# Editing an antibody Fv against competence protein ComFB

The target is competence protein ComFB from Clostridia: MYAIYYFIVLNIIYAGDCKMEKTKKEYVLVNIAEELVRKKARELMADYDICKCEKCFLDVCAIVLNQSDAMYYTTEKGKLLQLLEATDYQFKTDLVVMILQAMKSVKENPKH

The starting Fv, numbered sequentially along each chain, is: VH: EVKLVESEGGLVQPGSSMKFSCTASGFTFSEKDMAWVRQVPGKGLEWVANINKDGSKTDYLDSLKSRFIISRDNAKNILYLQMSSLKSEDTATYYCARQSVTGVFNYWGQGTTLTVSS VL: DIVMTQSQKFMSTSVGDRVSVTCKASQNVNYQLAWYQQKPGQSPKALIYSIEFRLSGVPDRFTGSGSGTDFTLTINNVQSEDLAYFCQQSHKGRSTFGGGTKLEIK

Predicted structure:
Amino acid sequence: MYAIYYFIVLNIIYAGDCKMEKTKKEYVLVNIAEELVRKKARELMADYDICKCEKCFLDVCAIVLNQSDAMYYTTEKGKLLQLLEATDYQFKTDLVVMILQAMKSVKENPKH
Amino acid sequence: EVKLVESEGGLVQPGSSMKFSCTASGFTFSEKDMAWVRQVPGKGLEWVANINKDGSKTDYLDSLKSRFIISRDNAKNILYLQMSSLKSEDTATYYCARQSVTGVFNYWGQGTTLTVSS
Amino acid sequence: DIVMTQSQKFMSTSVGDRVSVTCKASQNVNYQLAWYQQKPGQSPKALIYSIEFRLSGVPDRFTGSGSGTDFTLTINNVQSEDLAYFCQQSHKGRSTFGGGTKLEIK
């Protein structure tokens, strides 16, 4: 009983030490639709007569993302911008149109 | 407060080279796509070239691709247009413009005139 | 490249009138259509982007409409100045402009 307890505690300590050895590549899971919508909505709202508070920004994003297909990808952490740039032209253009329409809706009925 | 100021134009002979600069202020230059648009007497507006925010992508009017080079210096907030082998057809007012993600040129410089004449 | 045609080069009108400036694209421009106003000796000024959206500070007497290849800038309550109006498409970043329509005010 006593020796088994010490053995269990030591194995827990060694398992903790193994987790400290972070390694090589760091991968992320991203929804590129969300990343593009967030980025483009900031840019479009800046030039539009609309409330620019965080709530109105998030409402624009939510309206668009609830209407768009999710596009989940895994990528290396430093390569997200390359992934966004490589995304299909028509998909990016369709998102811009959806963002513009959501901006009209939020402008007419803000919930802040 | 967005401001785009093109360098001085000029009168040059055919075959000459010239470089325009455009100094930008009032916005984060490194976050915006830029373009050159020219206005040719009697022919109206013509897109010349564009460059994305970090300078990694450029595109040109096909007839100008071999002679014109767009570039940018994001540290100095300057857009450039290098023009070589100039022809009389290149006579125009050249505008520096900022381009929105919607494709509209929402800010324009005052324009600078190039005259190519013998 | 996409050809933008403004078939009317000149339009006569009077202060207070409603006029429609038209623009036709040779192929679908995928919502990427803008309108500009230009006074003589000045840079173009953007009015409308994405067919129907007014830029900040543009009066609501300017209205954009259309779809596919046929587009209209409607100007209500025309002012007392001769101005030129241009359409622009930017599909795939390769912008082209219409030849322009000049309003002549009587």

Every structure and binding outcome here is a prediction, and nothing has been measured.

## Round 1: light-chain Q32D/K92G

What does light-chain Q32D/K92G do to the predicted strength of the complex? It weakens it, so the starting Fv remains the working design. Light-chain Gln32 in CDR-L1 and Lys92 in CDR-L3 both hydrogen-bond to target Tyr89, and they pack against target Thr93 and Tyr89 respectively. Their replacements only graze those residues, and either edit could be responsible.

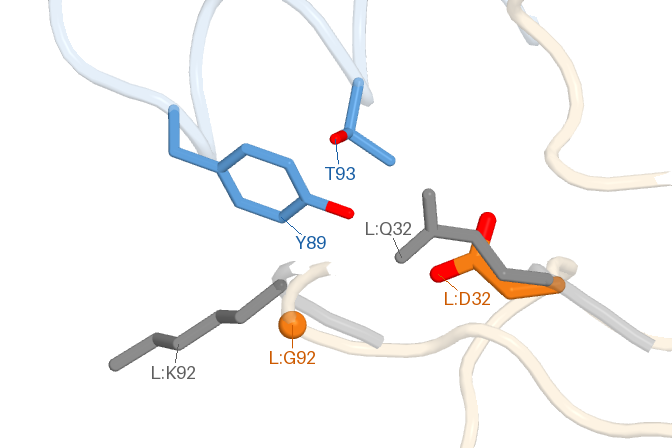
Light-chain Q32D/K92G beside target Tyr89 and Thr93, with old side chains gray, new ones orange and target residues blue. Here and below, any dashes link polar atoms that lie close in one sampled model; some don't hold up in repeat predictions, and the text doesn't count them.

## Round 2: light-chain E52D

Would light-chain E52D help or hurt the modelled interaction? Neither, really, and it is not kept. Glutamate and aspartate at this CDR-L2 position both form a salt bridge with target Lys104, suggesting that the acid's length matters little.

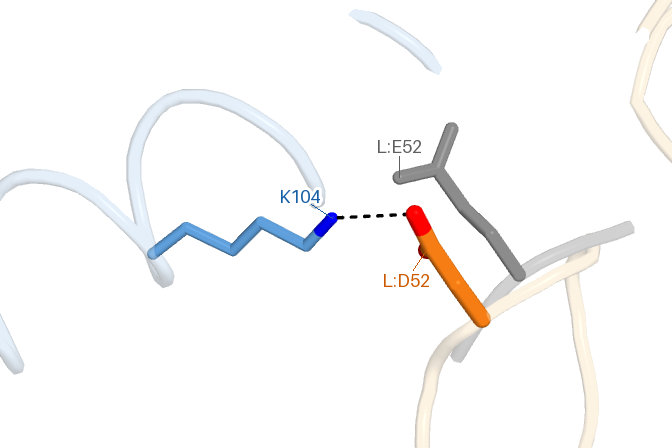
Light-chain E52D beside target Lys104.

## Round 3: light-chain Y49F

With light-chain Y49F, would the binder be expected to hold on more firmly? Yes, and the edit enters the working design. This framework tyrosine only brushes target Tyr48 and Leu100, whereas phenylalanine rests against target Asp47 and Tyr48. Light-chain Ser56 also gains hydrogen bonds to the backbone of those two residues. Removing the hydroxyl may let the surfaces settle closer together.

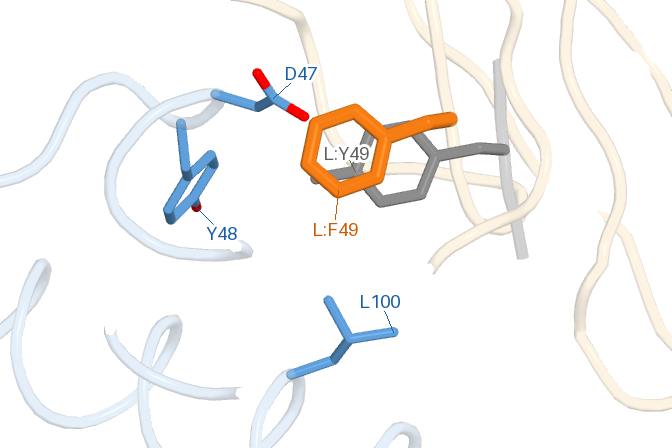
Light-chain Y49F with target Asp47, Tyr48 and Leu100.

## Round 4: light-chain S56A

Does light-chain S56A leave predicted binding unchanged? Yes, essentially, and serine stays. Alanine at this CDR-L2 position loses the hydrogen bonds to the backbone of target Tyr48 and Asp49 but keeps the backbone-to-backbone bond with target Asp47. The serine hydroxyl therefore seems dispensable.

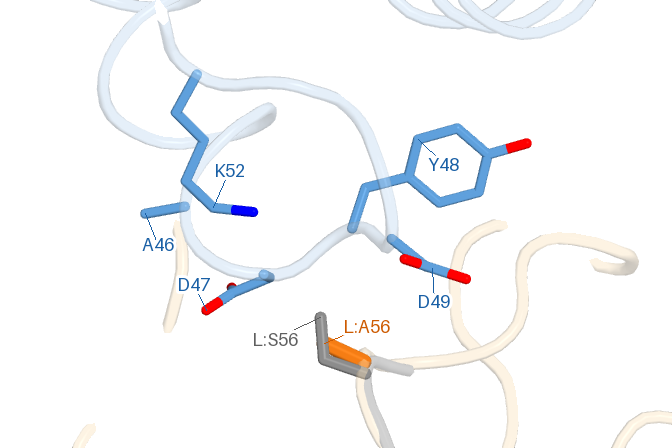
Light-chain S56A near target Asp47, Tyr48 and Asp49.

## Round 5: light-chain F53W

What does light-chain F53W do to the computed strength of the complex? It weakens it greatly and is dropped. In CDR-L2, phenylalanine lies against target Tyr48, Leu100 and Lys104, while tryptophan trades Tyr48 for target Gln101. Light-chain Glu52 loses its salt bridge, and light-chain Phe49 and Ser56 lose contacts with target Asp47. The larger ring probably displaces its neighbours.

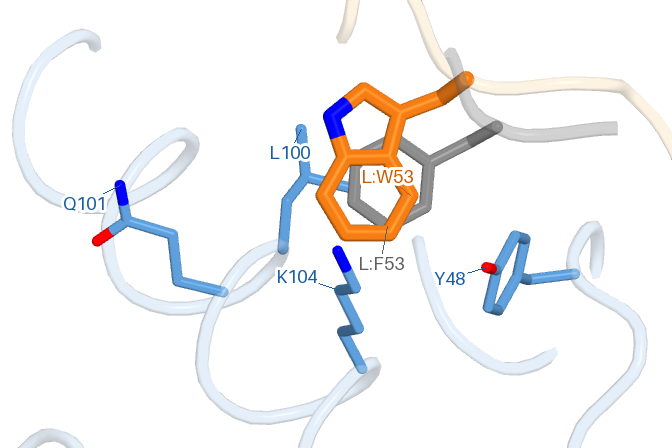
Light-chain F53W among target Tyr48, Leu100, Gln101 and Lys104.

## Round 6: light-chain K92W

Would light-chain K92W help or hurt the predicted interaction? Neither, so lysine remains. Both residues lean on target Tyr89 and make a backbone hydrogen bond to it, a contact that apparently needs no positive charge.

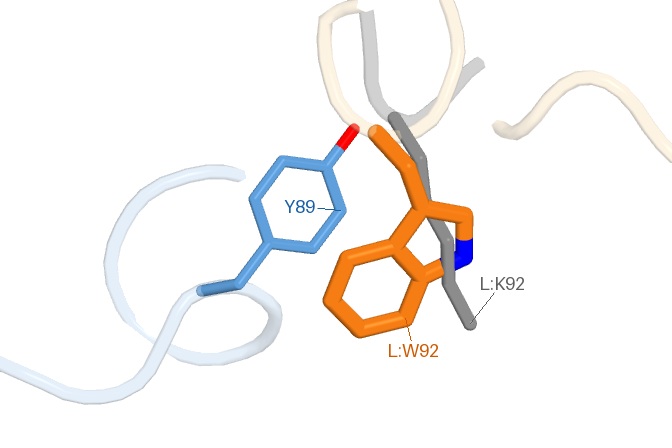
Light-chain K92W beside target Tyr89.

## Round 7: heavy-chain S100T with light-chain G93K

Had the binder carried heavy-chain S100T and light-chain G93K, would its modelled grip be firmer? No, it would be looser, and the pair is set aside. Heavy-chain position 100 in CDR-H3 only skims target Asp47 either way, and light-chain position 93 in CDR-L3 makes no lasting contact. The contacts do not explain the decline.

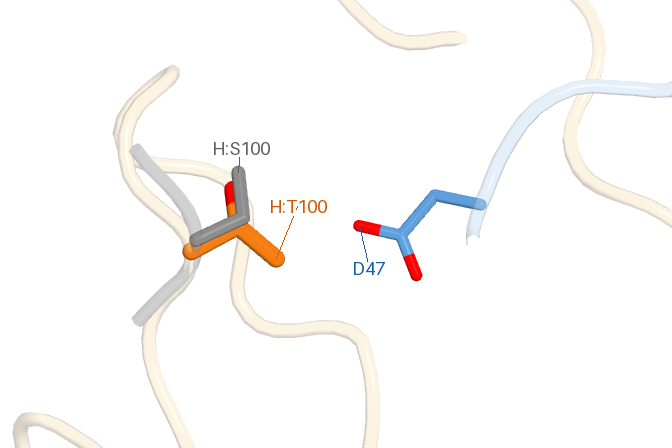
Heavy-chain S100T beside target Asp47.

## Round 8: light-chain Q32D/F49Y

Does light-chain Q32D/F49Y leave predicted binding unchanged? No, binding goes down, and neither edit is kept. Light-chain Asp32 loses glutamine's hydrogen bond to target Tyr89, and the restored light-chain Tyr49 makes only glancing contacts where phenylalanine packed against target Asp47 and Tyr48. Undoing round 3 plausibly costs something, though each edit's share is unknown.

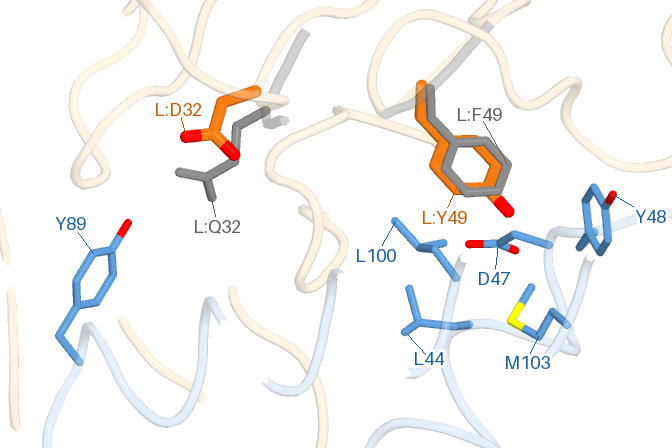
Light-chain Q32D/F49Y with target Leu44, Asp47, Tyr48, Tyr89, Leu100 and Met103.

## Round 9: heavy-chain V101H

What does heavy-chain V101H do to the modelled strength of the complex? It weakens it sharply, so valine stays. This CDR-H3 valine sits against target Glu43 and Leu44. Histidine adds a hydrogen bond to Glu43 but gives up Leu44, and light-chain Lys92 lets go of target Tyr89. A rigid, polar ring seems a poor substitute for nonpolar packing here.

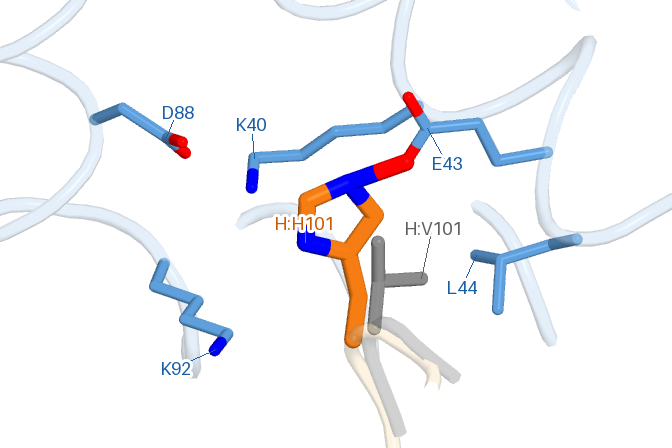
Heavy-chain V101H with target Lys40, Glu43, Leu44, Asp88 and Lys92.

## Round 10: heavy-chain N106Y with light-chain G93D

Would heavy-chain N106Y with light-chain G93D help or hurt the predicted interaction? It would hurt badly, and both are discarded. Beforehand, heavy-chain Asn106 in CDR-H3 hydrogen-bonds to target Asp47, while light-chain Gly93 has no stable partner. The variant cannot be placed reliably on the target, so its contacts are unknown. Tyrosine might crowd Asp47, but the added aspartate could also be at fault.

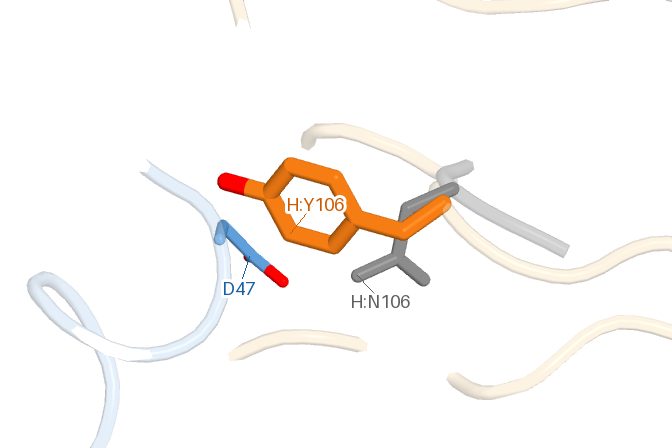
Heavy-chain N106Y near target Asp47, with the variant overlaid on the working design's pose.

## Round 11: light-chain F53L/S56A

Given light-chain F53L/S56A, would the binder be predicted to hold on more firmly? No, less firmly, and the working design stands. Leucine still reaches target Tyr48, Leu100 and Lys104, while alanine again loses the serine hydroxyl's bonds. Since S56A alone changes little, F53L is the likelier cause, perhaps because a flat ring fits this surface better.

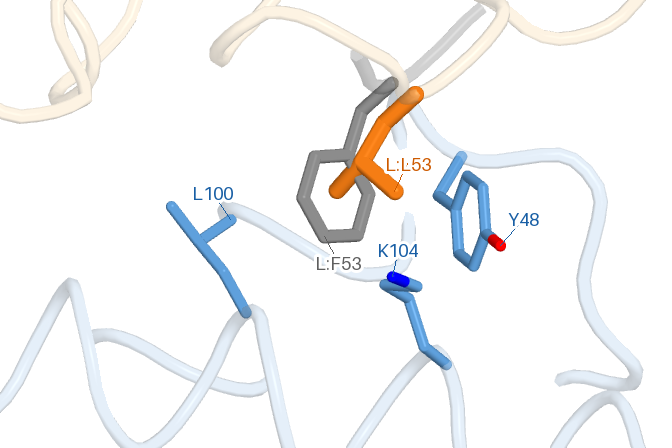
Light-chain F53L among target Tyr48, Leu100 and Lys104.

## Round 12: light-chain E52K

Does light-chain E52K leave computed binding unchanged? No, binding falls, and glutamate is retained. The salt bridge to target Lys104 disappears, the new lysine finds no steady partner, and light-chain Phe53 also comes away from Lys104. Together with round 2, this points to a preference for negative charge.

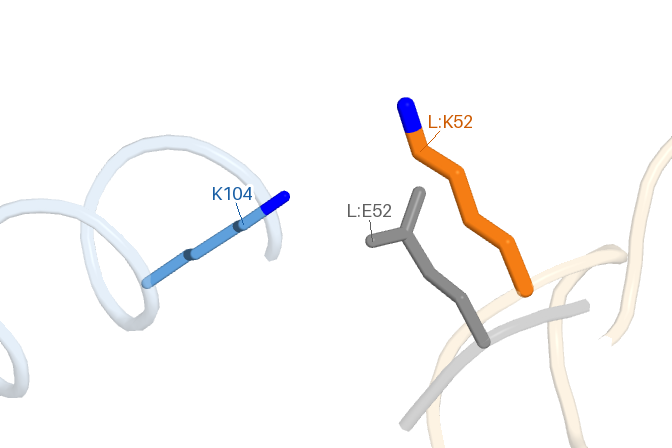
Light-chain E52K beside target Lys104.

## Round 13: heavy-chain K32H with light-chain F53Y

What do heavy-chain K32H and light-chain F53Y do to the predicted strength of the complex? They strengthen it, and both are carried forward. Light-chain Tyr53 preserves phenylalanine's packing and adds a hydrogen bond to the backbone of target Leu100. Heavy-chain position 32 in CDR-H1 has no consistent contact before or after, although heavy-chain Lys53 no longer sits near the like-charged target Lys39. The new bond and reduced repulsion may both help, but neither edit can be credited alone.

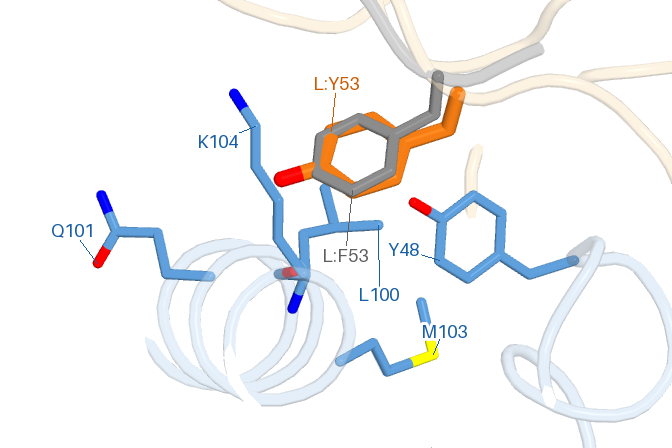
Light-chain F53Y with target Tyr48, Leu100, Gln101, Met103 and Lys104.

## Round 14: heavy-chain V101M with light-chain G93Q

Would heavy-chain V101M with light-chain G93Q help or hurt the modelled interaction? It would help, and both join the working design. Valine by now packs only against target Leu44, whereas methionine also reaches target Lys40, Glu43 and Val96. Light-chain Gln93, like glycine, makes no steady contact, so methionine's flexible reach is a plausible but unisolated cause. Light-chain Lys92 loses target Tyr89 here too, so that loss alone is unlikely to explain round 9.

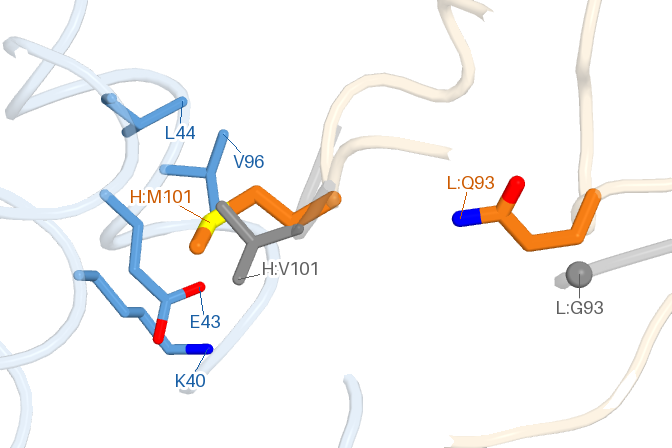
Heavy-chain V101M and light-chain G93Q with target Lys40, Glu43, Leu44 and Val96.

## Round 15: light-chain Y53R

Had the binder carried light-chain Y53R, would its predicted hold be firmer? No, it would be far weaker, so tyrosine stays. No trustworthy arrangement of the complex emerges, leaving arginine's contacts unknown. The edit removes the ring that lies against target Tyr48, Leu100 and Lys104, and its positive charge may repel Lys104.

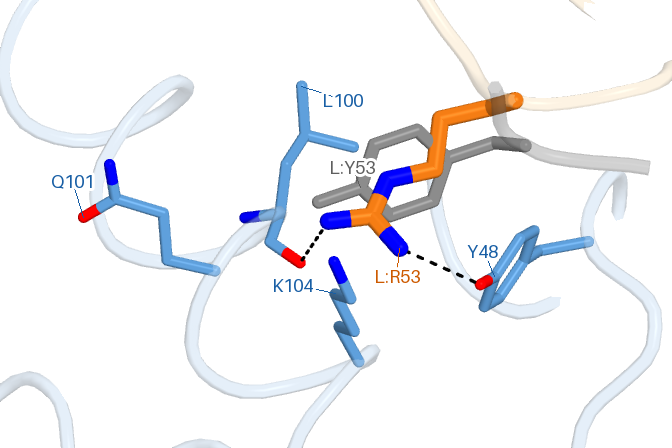
Light-chain Y53R with target Tyr48, Leu100, Gln101 and Lys104.

## Round 16: heavy-chain V104A

Does heavy-chain V104A leave predicted binding unchanged? No, binding goes up, and the edit is kept. Neither residue at this CDR-H3 position steadily touches the target. Elsewhere, heavy-chain His32 now packs against target Glu43. Target Asp47 gains a salt bridge from heavy-chain Arg98 and a hydrogen bond from heavy-chain Tyr107, while losing one from heavy-chain Ser100. The smaller side chain may act indirectly by letting the loop resettle.

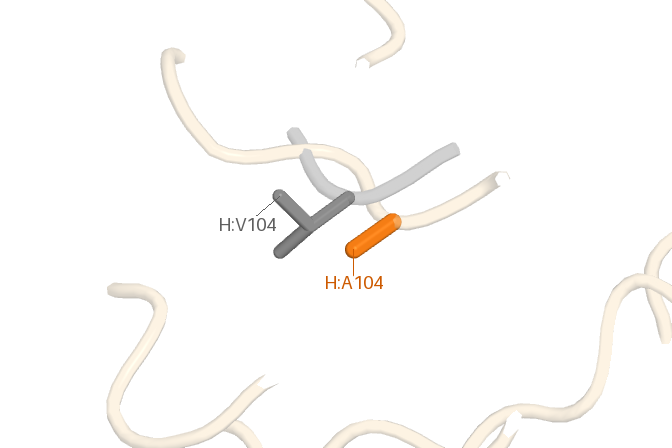
Heavy-chain V104A, with no target residue near enough to draw.

## What ComFB wants from a binder

The best design carries heavy-chain K32H/V101M/V104A and light-chain Y49F/F53Y/G93Q. It is predicted to bind far better than the start, with a confidently modelled interface.

Its sequence is: VH: EVKLVESEGGLVQPGSSMKFSCTASGFTFSEHDMAWVRQVPGKGLEWVANINKDGSKTDYLDSLKSRFIISRDNAKNILYLQMSSLKSEDTATYYCARQSMTGAFNYWGQGTTLTVSS VL: DIVMTQSQKFMSTSVGDRVSVTCKASQNVNYQLAWYQQKPGQSPKALIFSIEYRLSGVPDRFTGSGSGTDFTLTINNVQSEDLAYFCQQSHKQRSTFGGGTKLEIK

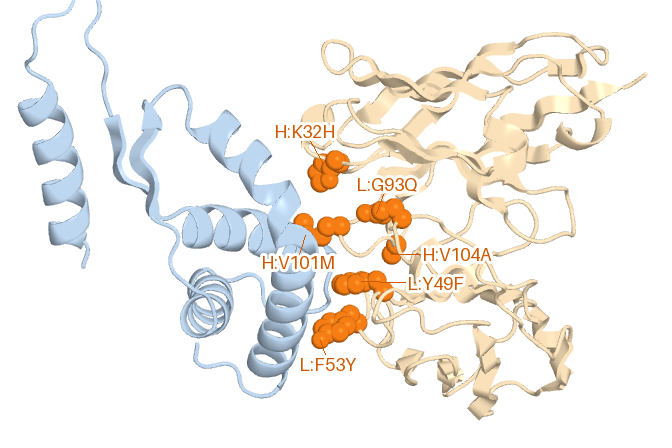
The whole final complex, with the target pale blue, the binder pale orange and side chains that differ from the start as orange spheres.

On the light chain, the predictions favor phenylalanine at position 49 against target Asp47 and Tyr48, and an acid at 52 facing target Lys104. At 53 they favor a single aromatic ring across target Tyr48, Leu100 and Lys104, where tyrosine can also bond to the backbone. Light-chain positions 56 and 92 look more forgiving, tolerating alanine and tryptophan respectively.

On the heavy chain, they favor a nonpolar side chain such as methionine at 101, against target Leu44 and Val96, and a small one at 104. In the best model, heavy-chain Arg98, Asn106 and Tyr107 supply polar partners for target Asp47, while heavy-chain Glu31 and Asp33 pair with target Lys39 and Lys92.

The predictions disfavor lysine at light-chain 52, tryptophan, arginine and probably leucine at light-chain 53, and histidine at heavy-chain 101. Light-chain Q32D and heavy-chain N106Y also merit caution, although each appears only alongside another edit.